User: The target is a MarR family DNA-binding transcriptional regulator from Actinomycetes: MRWFDARERAAWEGFLTVSAKLNRRIEQQLKADAGLSHQQYEVLARLSGAPDGQLRMTDLADAALTSKSGLTYQVAQLEKAGYVTRKSCPSDDRGVVATLTPAGWAKVKATAPGHVRLVRDLFRDGLTEEQFHGLAEGIAALLARLSTE

The starting nanobody is: DVQLVESGGGLVQPGGSLRLSCAASGFTDDVFAYGWFRQAPGKEREFIGAINMQFGDIYYAVSEKGRFTISRDNSKNTLYLQMNSLRPEDTAVYYCAALIEFGSMSDPENFDYWGQGTLVTVSS

Backbone model:
């Protein structure tokens, strides 16, 4: 098995490092500004993007790119904070539905602008159009390779 | 300056298909959602489906899943509603709408901008 040459190693190590640093900065901002973890914010944001502010827990886990057990913990914390409720649907059968409360809607509305500003600053604004185009093409190619049919 | 213009409505026989378009102009990058609604005579506006612009997810009313498809041209501010297997009860004025601030996408009262609508008549 051939490992990377120097340029390939720099790209690989850089990718891992950038990912870790971005996530750390996002966690710091969300905690300081909203008292939320990144995963908690993602849950709220995904719910806010659904038609009635609600999703089945399985659909929410898929949308938030997390395990079902990790999601259950985060939703429980958000429920305790008053941002989300959970209900079983007696006639529908399939599982628990998570719904934003009015406080949850208000929390997303208050938090999203600062979060979006940070992500743009860290991920988009420091790159030229040519650099961003190359990054976007590379990411799309990797996603296509990693996606299952 | 903000404008939504629907087109593609008309008369179609039961079982037929129509593709509606919604040309959006004058909007900034802060649109939260675009939605499709319809209103039959004497009834309230009914949610069909919506695109969340933050994540790109498309949601449908449960009753419309499978017959209607929402899409958006990546290079244009144009939304589409593909309607298949049309029935007389689908007769209505069809609207596209834009939601600027956070809110439920299925509630027409949350939407800030509306097109003038396009009439779809399904009749034998």
């Amino acid at each position: 098995m051939r490992w990377f040459d120097a340029r390939e190693r720099a790209a690989w190590e850089g990718f891992l490092t950038v990912s870790a640093k971005l996530n750390r900065r996002i966690e710091q901002q969300l905690k300081a500004d909203a008292g939320l973890s990144h995963q908690q914010y993602e849950v709220l944001a995904r719910l806010s993007g659904a038609p009635d502010g609600q999703l089945r827990m399985t659909d929410l886990a898929d949308a938030a790119l997390t395990s079902k057990s990790g999601l259950t913990y985060q939703v429980a914390q958000l429920e305790k904070a008053g941002y989300v409720t959970r209900k079983s649907c007696p006639s529908d059968d399939r599982g628990v539905v998570a719904t934003l409360t009015p406080a949850g809607w208000a929390k997303v509305k208050a938090t999203a602008p600062g979060h979006v500003r940070l992500v743009r600053d860290l991920f988009r604004d420091g790159l030229t159009e040519e650099q961003f185009h190359g990054l976007a093409e590379g990411i799309a190619a990797l996603l296509a390779r990693l996606s299952t049919e | 300056d903000v404008q939504l213009v629907e087109s593609g409505g008309g008369l179609v026989q039961p079982g037929g298909s129509l593709r509606l378009s919604c040309a959006a102009s004058g909007f900034t990058d802060d649109v939260f959602a675009y939605g499709w609604f319809r209103q039959a005579p004497g009834k309230e506006r009914e949610f069909i489906g919506a695109i969340n612009m933050q994540f790109g997810d498309i949601y449908y009313a449960v009753s419309e899943k499978g017959r209607f498809t929402i899409s958006r041209d990546n290079s244009k501010n144009t939304l589409y509603l593909q309607m298949n297997s049309l029935r007389p009860e689908d007769t209505a004025v069809y609207y596209c709408a834009a939601l600027i601030e956070f809110g439920s996408m299925s509630d027409p009262e949350n939407f800030d901008y509306w097109g003038q609508g396009t009439l779809v008549t399904v009749s034998s």

How does it sit?

Advisor: All structures and binding effects here are computed estimates, untested by experiment. Numbering runs sequentially along each chain rather than by an antibody scheme.

The binder surrounds the target's Ala50–Pro51–Asp52 loop with framework Phe47, CDR2 Tyr59 and CDR3 Ser104, Met105 and Ser106. Its Phe32, Asn52, Phe55 and Phe102 rest on neighboring helices, while Asp57 and Glu101 form salt bridges with target Arg46 and Lys109, respectively.

User: Binder Ser104 hydrogen-bonds to the backbone of target Pro51. What does S104Y do?

Advisor: Predicted affinity is about the same, so the start remains the working design. The variant has no reliable pose, leaving it unclear how the larger ring is accommodated.

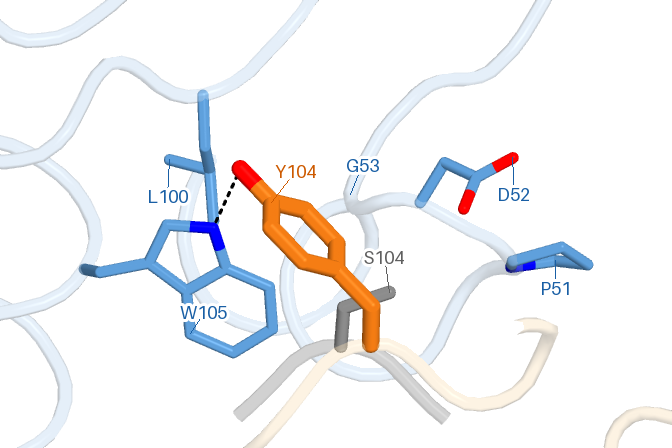
S104Y near target Pro51, Asp52 and Trp105, with the old side chain gray, the new one orange and target residues blue. Dashes in these pictures mark polar contacts in a single prediction; a bond that most other predictions lack is treated as absent in the text.

User: What about F55L in CDR2, where phenylalanine lies against target Ala45 and Arg46?

Advisor: That lowers predicted affinity, and Phe55 stays. Leucine's placement is uncertain, but it may cover this helix less well than a broad ring.

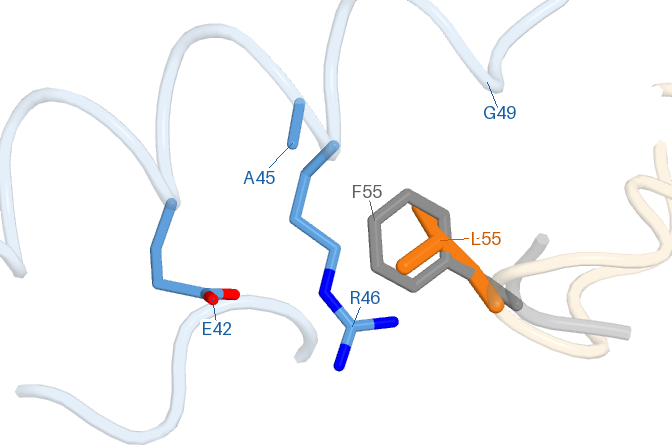
F55L beside target Glu42, Ala45 and Arg46.

User: Binder Tyr59 touches target Gly49, Ala50, Pro51 and Leu55. How does Y59L fare?

Advisor: Predicted affinity is lower, so tyrosine is kept. No dependable pose emerges; leucine is perhaps too short to span those residues.

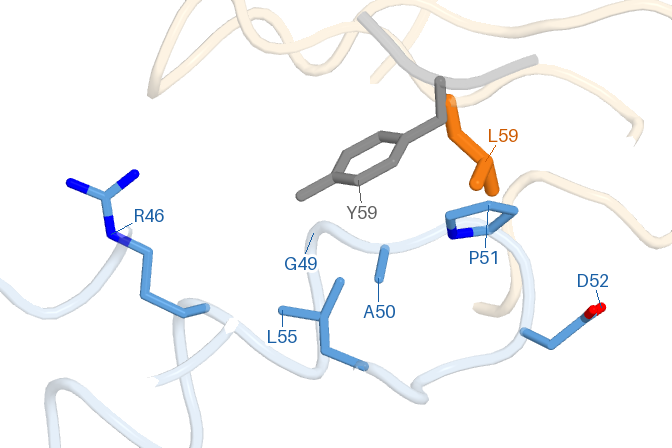
Y59L laid onto the earlier design's pose, near target Gly49, Ala50, Pro51 and Leu55.

User: Gln54 in CDR2 only grazes target Tyr41 and Val116. What happens with Q54L?

Advisor: Predicted affinity is higher, and this becomes the working design. Leucine lightly touches target Ala45 and Val116, while binder Tyr59 loses contact with target Leu55. A nonpolar side chain plausibly suits this hydrophobic spot, though such faint contacts explain little.

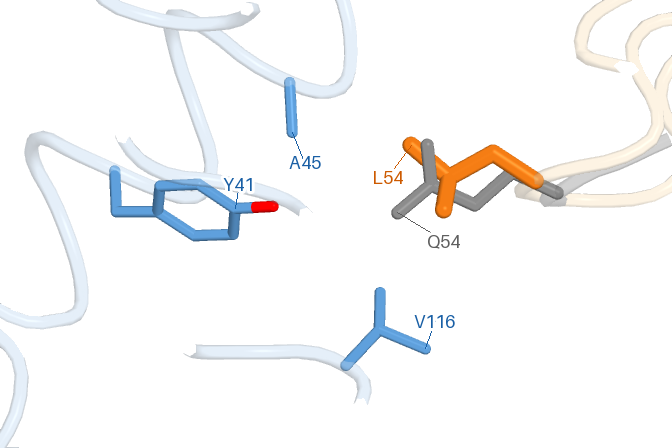
Q54L with target Tyr41, Ala45 and Val116.

User: And F32Y in CDR1, where the ring rests on target Ser48?

Advisor: This design has much lower predicted affinity and is set aside. It cannot be placed with confidence. One possibility is that the added hydroxyl finds no room against the helix.

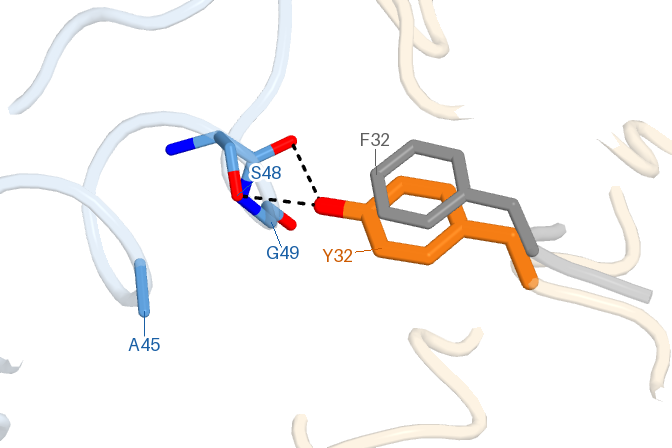
F32Y near target Ala45, Ser48 and Gly49.

User: Binder Met105 contacts target Gly49, Ala50 and Pro51, and shares a backbone-to-backbone hydrogen bond with that proline. What follows from M105I?

Advisor: Predicted affinity is much higher, so Ile105 joins Leu54 in the working design. Isoleucine keeps the Ala50 and Pro51 packing, but binder residues 104 to 106 each give up a hydrogen bond to Pro51's backbone. Binder Ser104 bonds to the backbone of target Asp52 instead, Phe55 reaches target Glu42, and Tyr59 trades target Gly49 for Leu55. Branching close to the backbone may settle CDR3 into a better overall fit.

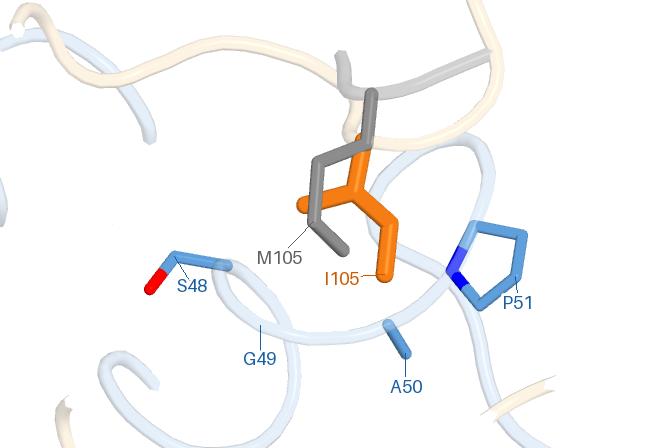
M105I against target Gly49, Ala50 and Pro51.

User: Binder Ser104 now hydrogen-bonds to both the backbone and side chain of target Asp52. What about S104I?

Advisor: The change leaves predicted affinity far lower, and serine stays. Isoleucine leans on target Trp105 but has no hydroxyl, and that packing apparently cannot replace the bonds to Asp52.

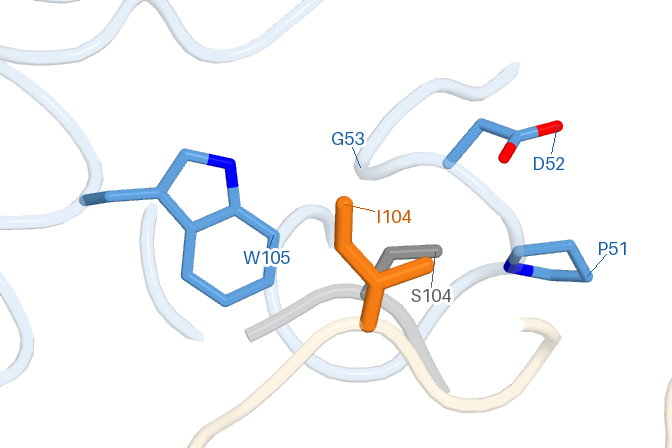
S104I near target Asp52 and Trp105.

User: In CDR3, Phe102 sits against target Ser48, Val108, Lys109 and Ala112. How does F102N compare?

Advisor: It comes out lower in predicted affinity and is dropped. Asparagine merely brushes target Trp105, Val108, Lys109 and Ala112, probably being too small and polar for this largely hydrophobic patch.

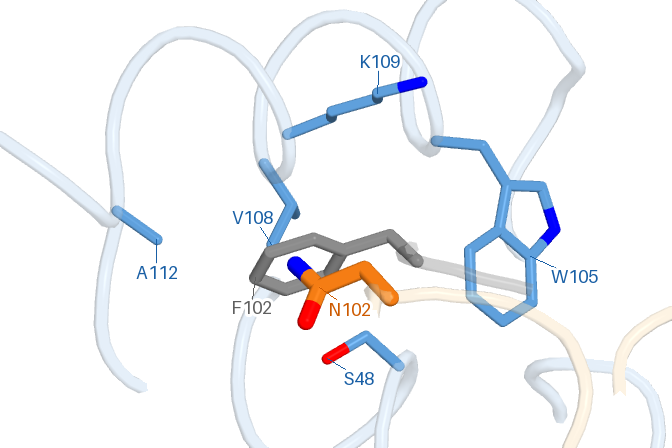
F102N among target Trp105, Val108, Lys109 and Ala112.

User: Binder Phe32 currently touches target Ser48 and Gly49. What does F32W give?

Advisor: Lower predicted affinity, so Phe32 remains. Tryptophan keeps only the Ser48 contact. Binder Asn52 and Ser104 also lose hydrogen bonds to target Gly49 and Asp52, respectively, and binder Phe102 leaves target Ala112. Together with the tyrosine result, this suggests that extra bulk here disturbs the fit.

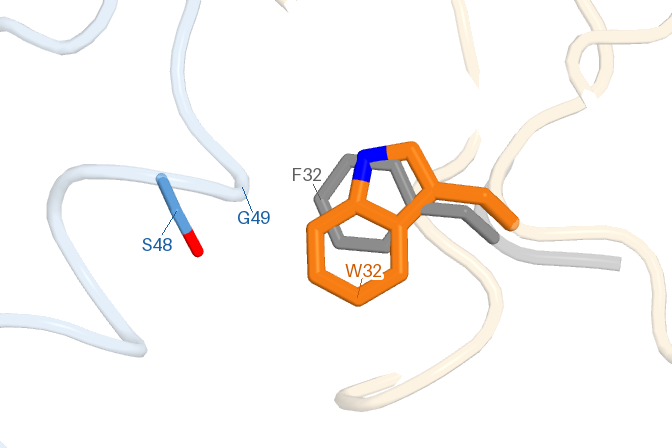
F32W beside target Ser48 and Gly49.

User: How does Y59L behave in this working design, where the tyrosine covers target Ala50, Pro51 and Leu55?

Advisor: Here predicted affinity is much lower, and the change is discarded. The pose is again uncertain, but leucine's poor showing in both backgrounds points to a need for the ring's breadth.

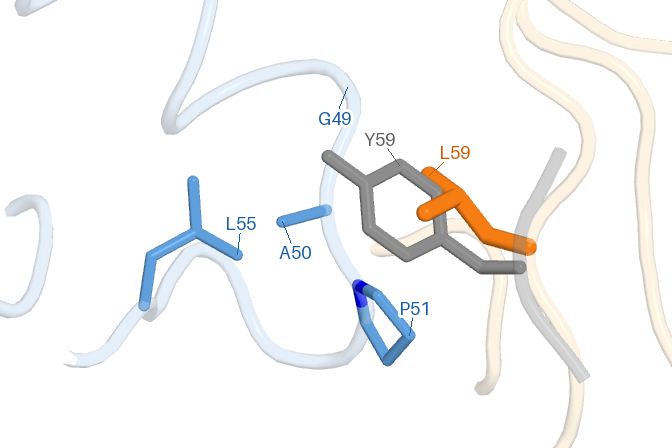
Y59L with target Ala50, Pro51 and Leu55.

User: And Y59H, facing those same target residues?

Advisor: Predicted affinity is lower with histidine, so Tyr59 stays. The smaller ring holds target Ala50 and Pro51 but misses Leu55, and binder Asn52 loses its hydrogen bond to the backbone of target Gly49. Reach seems to matter as well as a flat shape.

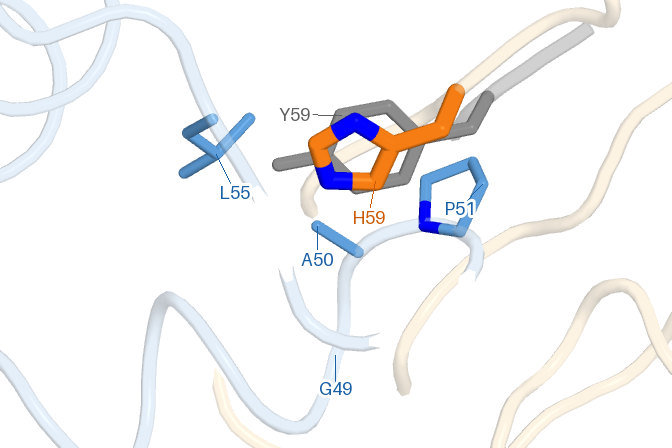
Y59H near target Gly49, Ala50, Pro51 and Leu55.

User: Binder Phe55 lies across target Glu42, Ala45 and Arg46, and binder Asp57 pairs with that arginine. What about F55D+D57W?

Advisor: Together they make predicted affinity far lower, and neither is kept. There is no trustworthy pose to inspect. The pair removes a packing ring and the acid of a salt bridge, and may put negative charge near target Glu42, but the two changes' effects cannot be separated.

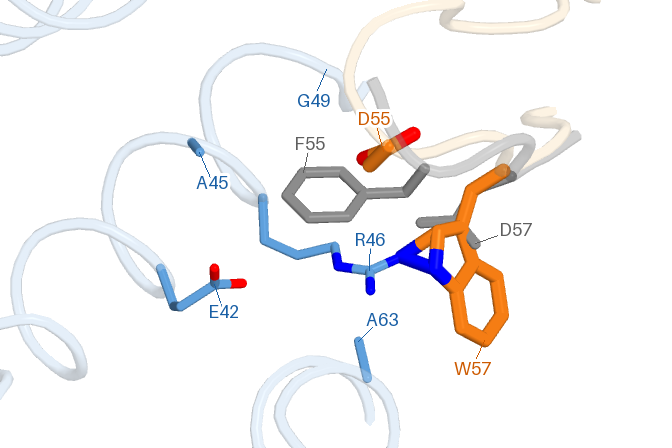
F55D+D57W around target Glu42, Ala45 and Arg46.

User: Binder Ile105 rests on target Ala50 and Pro51. What does I105L do?

Advisor: Predicted affinity is much lower, so isoleucine is retained. Leucine touches the same two residues, and binder positions 104 and 105 regain their hydrogen bonds to Pro51's backbone. However, binder Phe55 loses target Glu42, Tyr59 loses target Leu55, and Ser104 loses the backbone of target Asp52. This resembles the methionine arrangement, supporting the idea that the position of the branch matters beyond hydrophobicity alone.

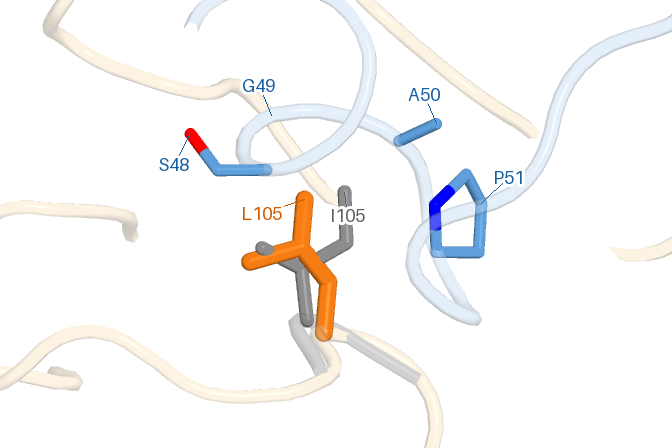
I105L against target Ala50 and Pro51.

User: What about S104R, replacing the binder serine that hydrogen-bonds to target Asp52?

Advisor: Arginine gives far lower predicted affinity, and Ser104 stays. It lies against Asp52 and bonds to its backbone, but forms no salt bridge and lacks serine's bond to the side chain. Binder Ser106 also loses its bond to that aspartate's backbone. Despite the opposite charges, the long side chain probably disrupts this close polar network.

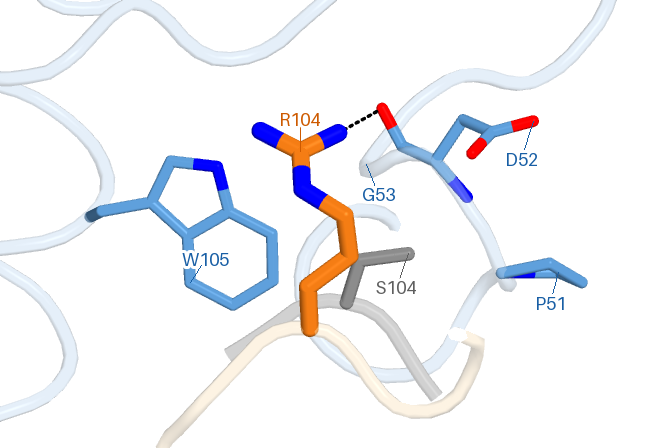
S104R near target Pro51, Asp52 and Trp105.

User: Binder Phe102 contacts target Ser48, Val108, Lys109 and Ala112, while its neighbor Gly103 skims target Ser48 and Trp105. How does F102I+G103R fare?

Advisor: Predicted affinity is higher, and both changes enter the working design. Ile102 nestles against target Trp105, Val108 and Lys109, and binder Tyr59 regains target Gly49. Arg103 sits near target Lys109, a potentially repulsive pairing. Isoleucine may suit the hydrophobic patch, or replacing glycine may stiffen the loop; neither can take the credit alone.

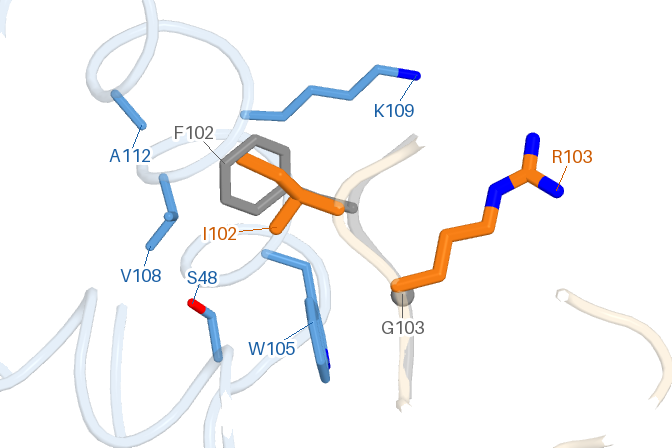
F102I+G103R among target Trp105, Val108 and Lys109.

User: With binder Arg103 close to the likewise positive target Lys109, what does R103Q do?

Advisor: Predicted affinity is essentially unchanged, so Arg103 remains. Glutamine removes the like-charge pairing and makes only glancing contact with target Ser48 and Trp105. Charge here appears to matter little.

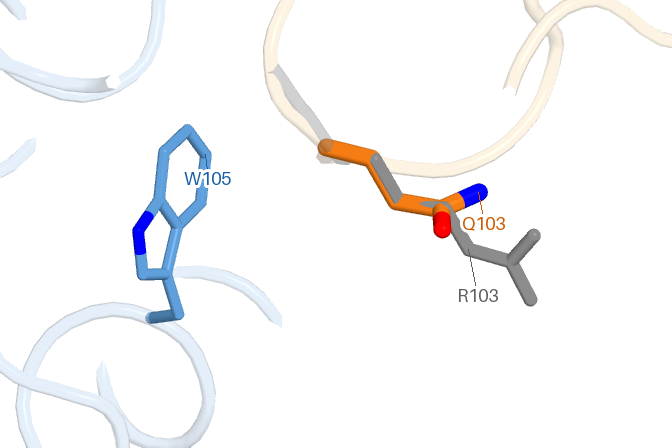
R103Q beside target Trp105.

User: Which design is best overall?

Advisor: The one carrying Q54L+F102I+G103R+M105I, with a confidently modeled interface and much higher predicted affinity than the start: DVQLVESGGGLVQPGGSLRLSCAASGFTDDVFAYGWFRQAPGKEREFIGAINMLFGDIYYAVSEKGRFTISRDNSKNTLYLQMNSLRPEDTAVYYCAALIEIRSISDPENFDYWGQGTLVTVSS

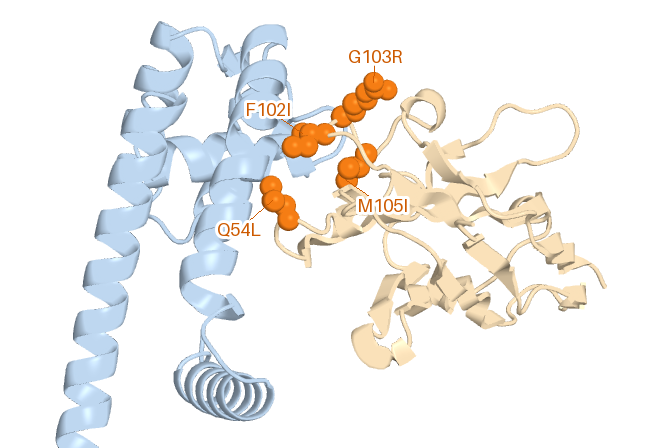
The whole final complex, with the target pale blue, the binder pale orange and side chains that differ from the start as orange spheres.

User: What does this target want from a binder?

Advisor: The predictions favor a close fit around the target's Ala50–Pro51–Asp52 loop. On the binder, that means aromatic Phe47 and Tyr59 and beta-branched Ile105 against the proline, with small Ser104 and Ser106 hydrogen-bonding to the aspartate.

Along the helices, they favor phenylalanine at binder positions 32 and 55 and hydrophobic side chains at 54 and 102. The best design also keeps Asn52 on target Gly49 and the salt bridges from Asp57 and Glu101 to target Arg46 and Lys109, although these binder residues, like Phe47 and Ser106, are never varied alone.

The binder changes to avoid are larger rings at 32, smaller side chains at 55 or 59, a small polar residue at 102, and methionine or leucine at 105. With Ile105 present, isoleucine and arginine at 104 are also strongly disfavored, even though tyrosine there makes little predicted difference in the starting design.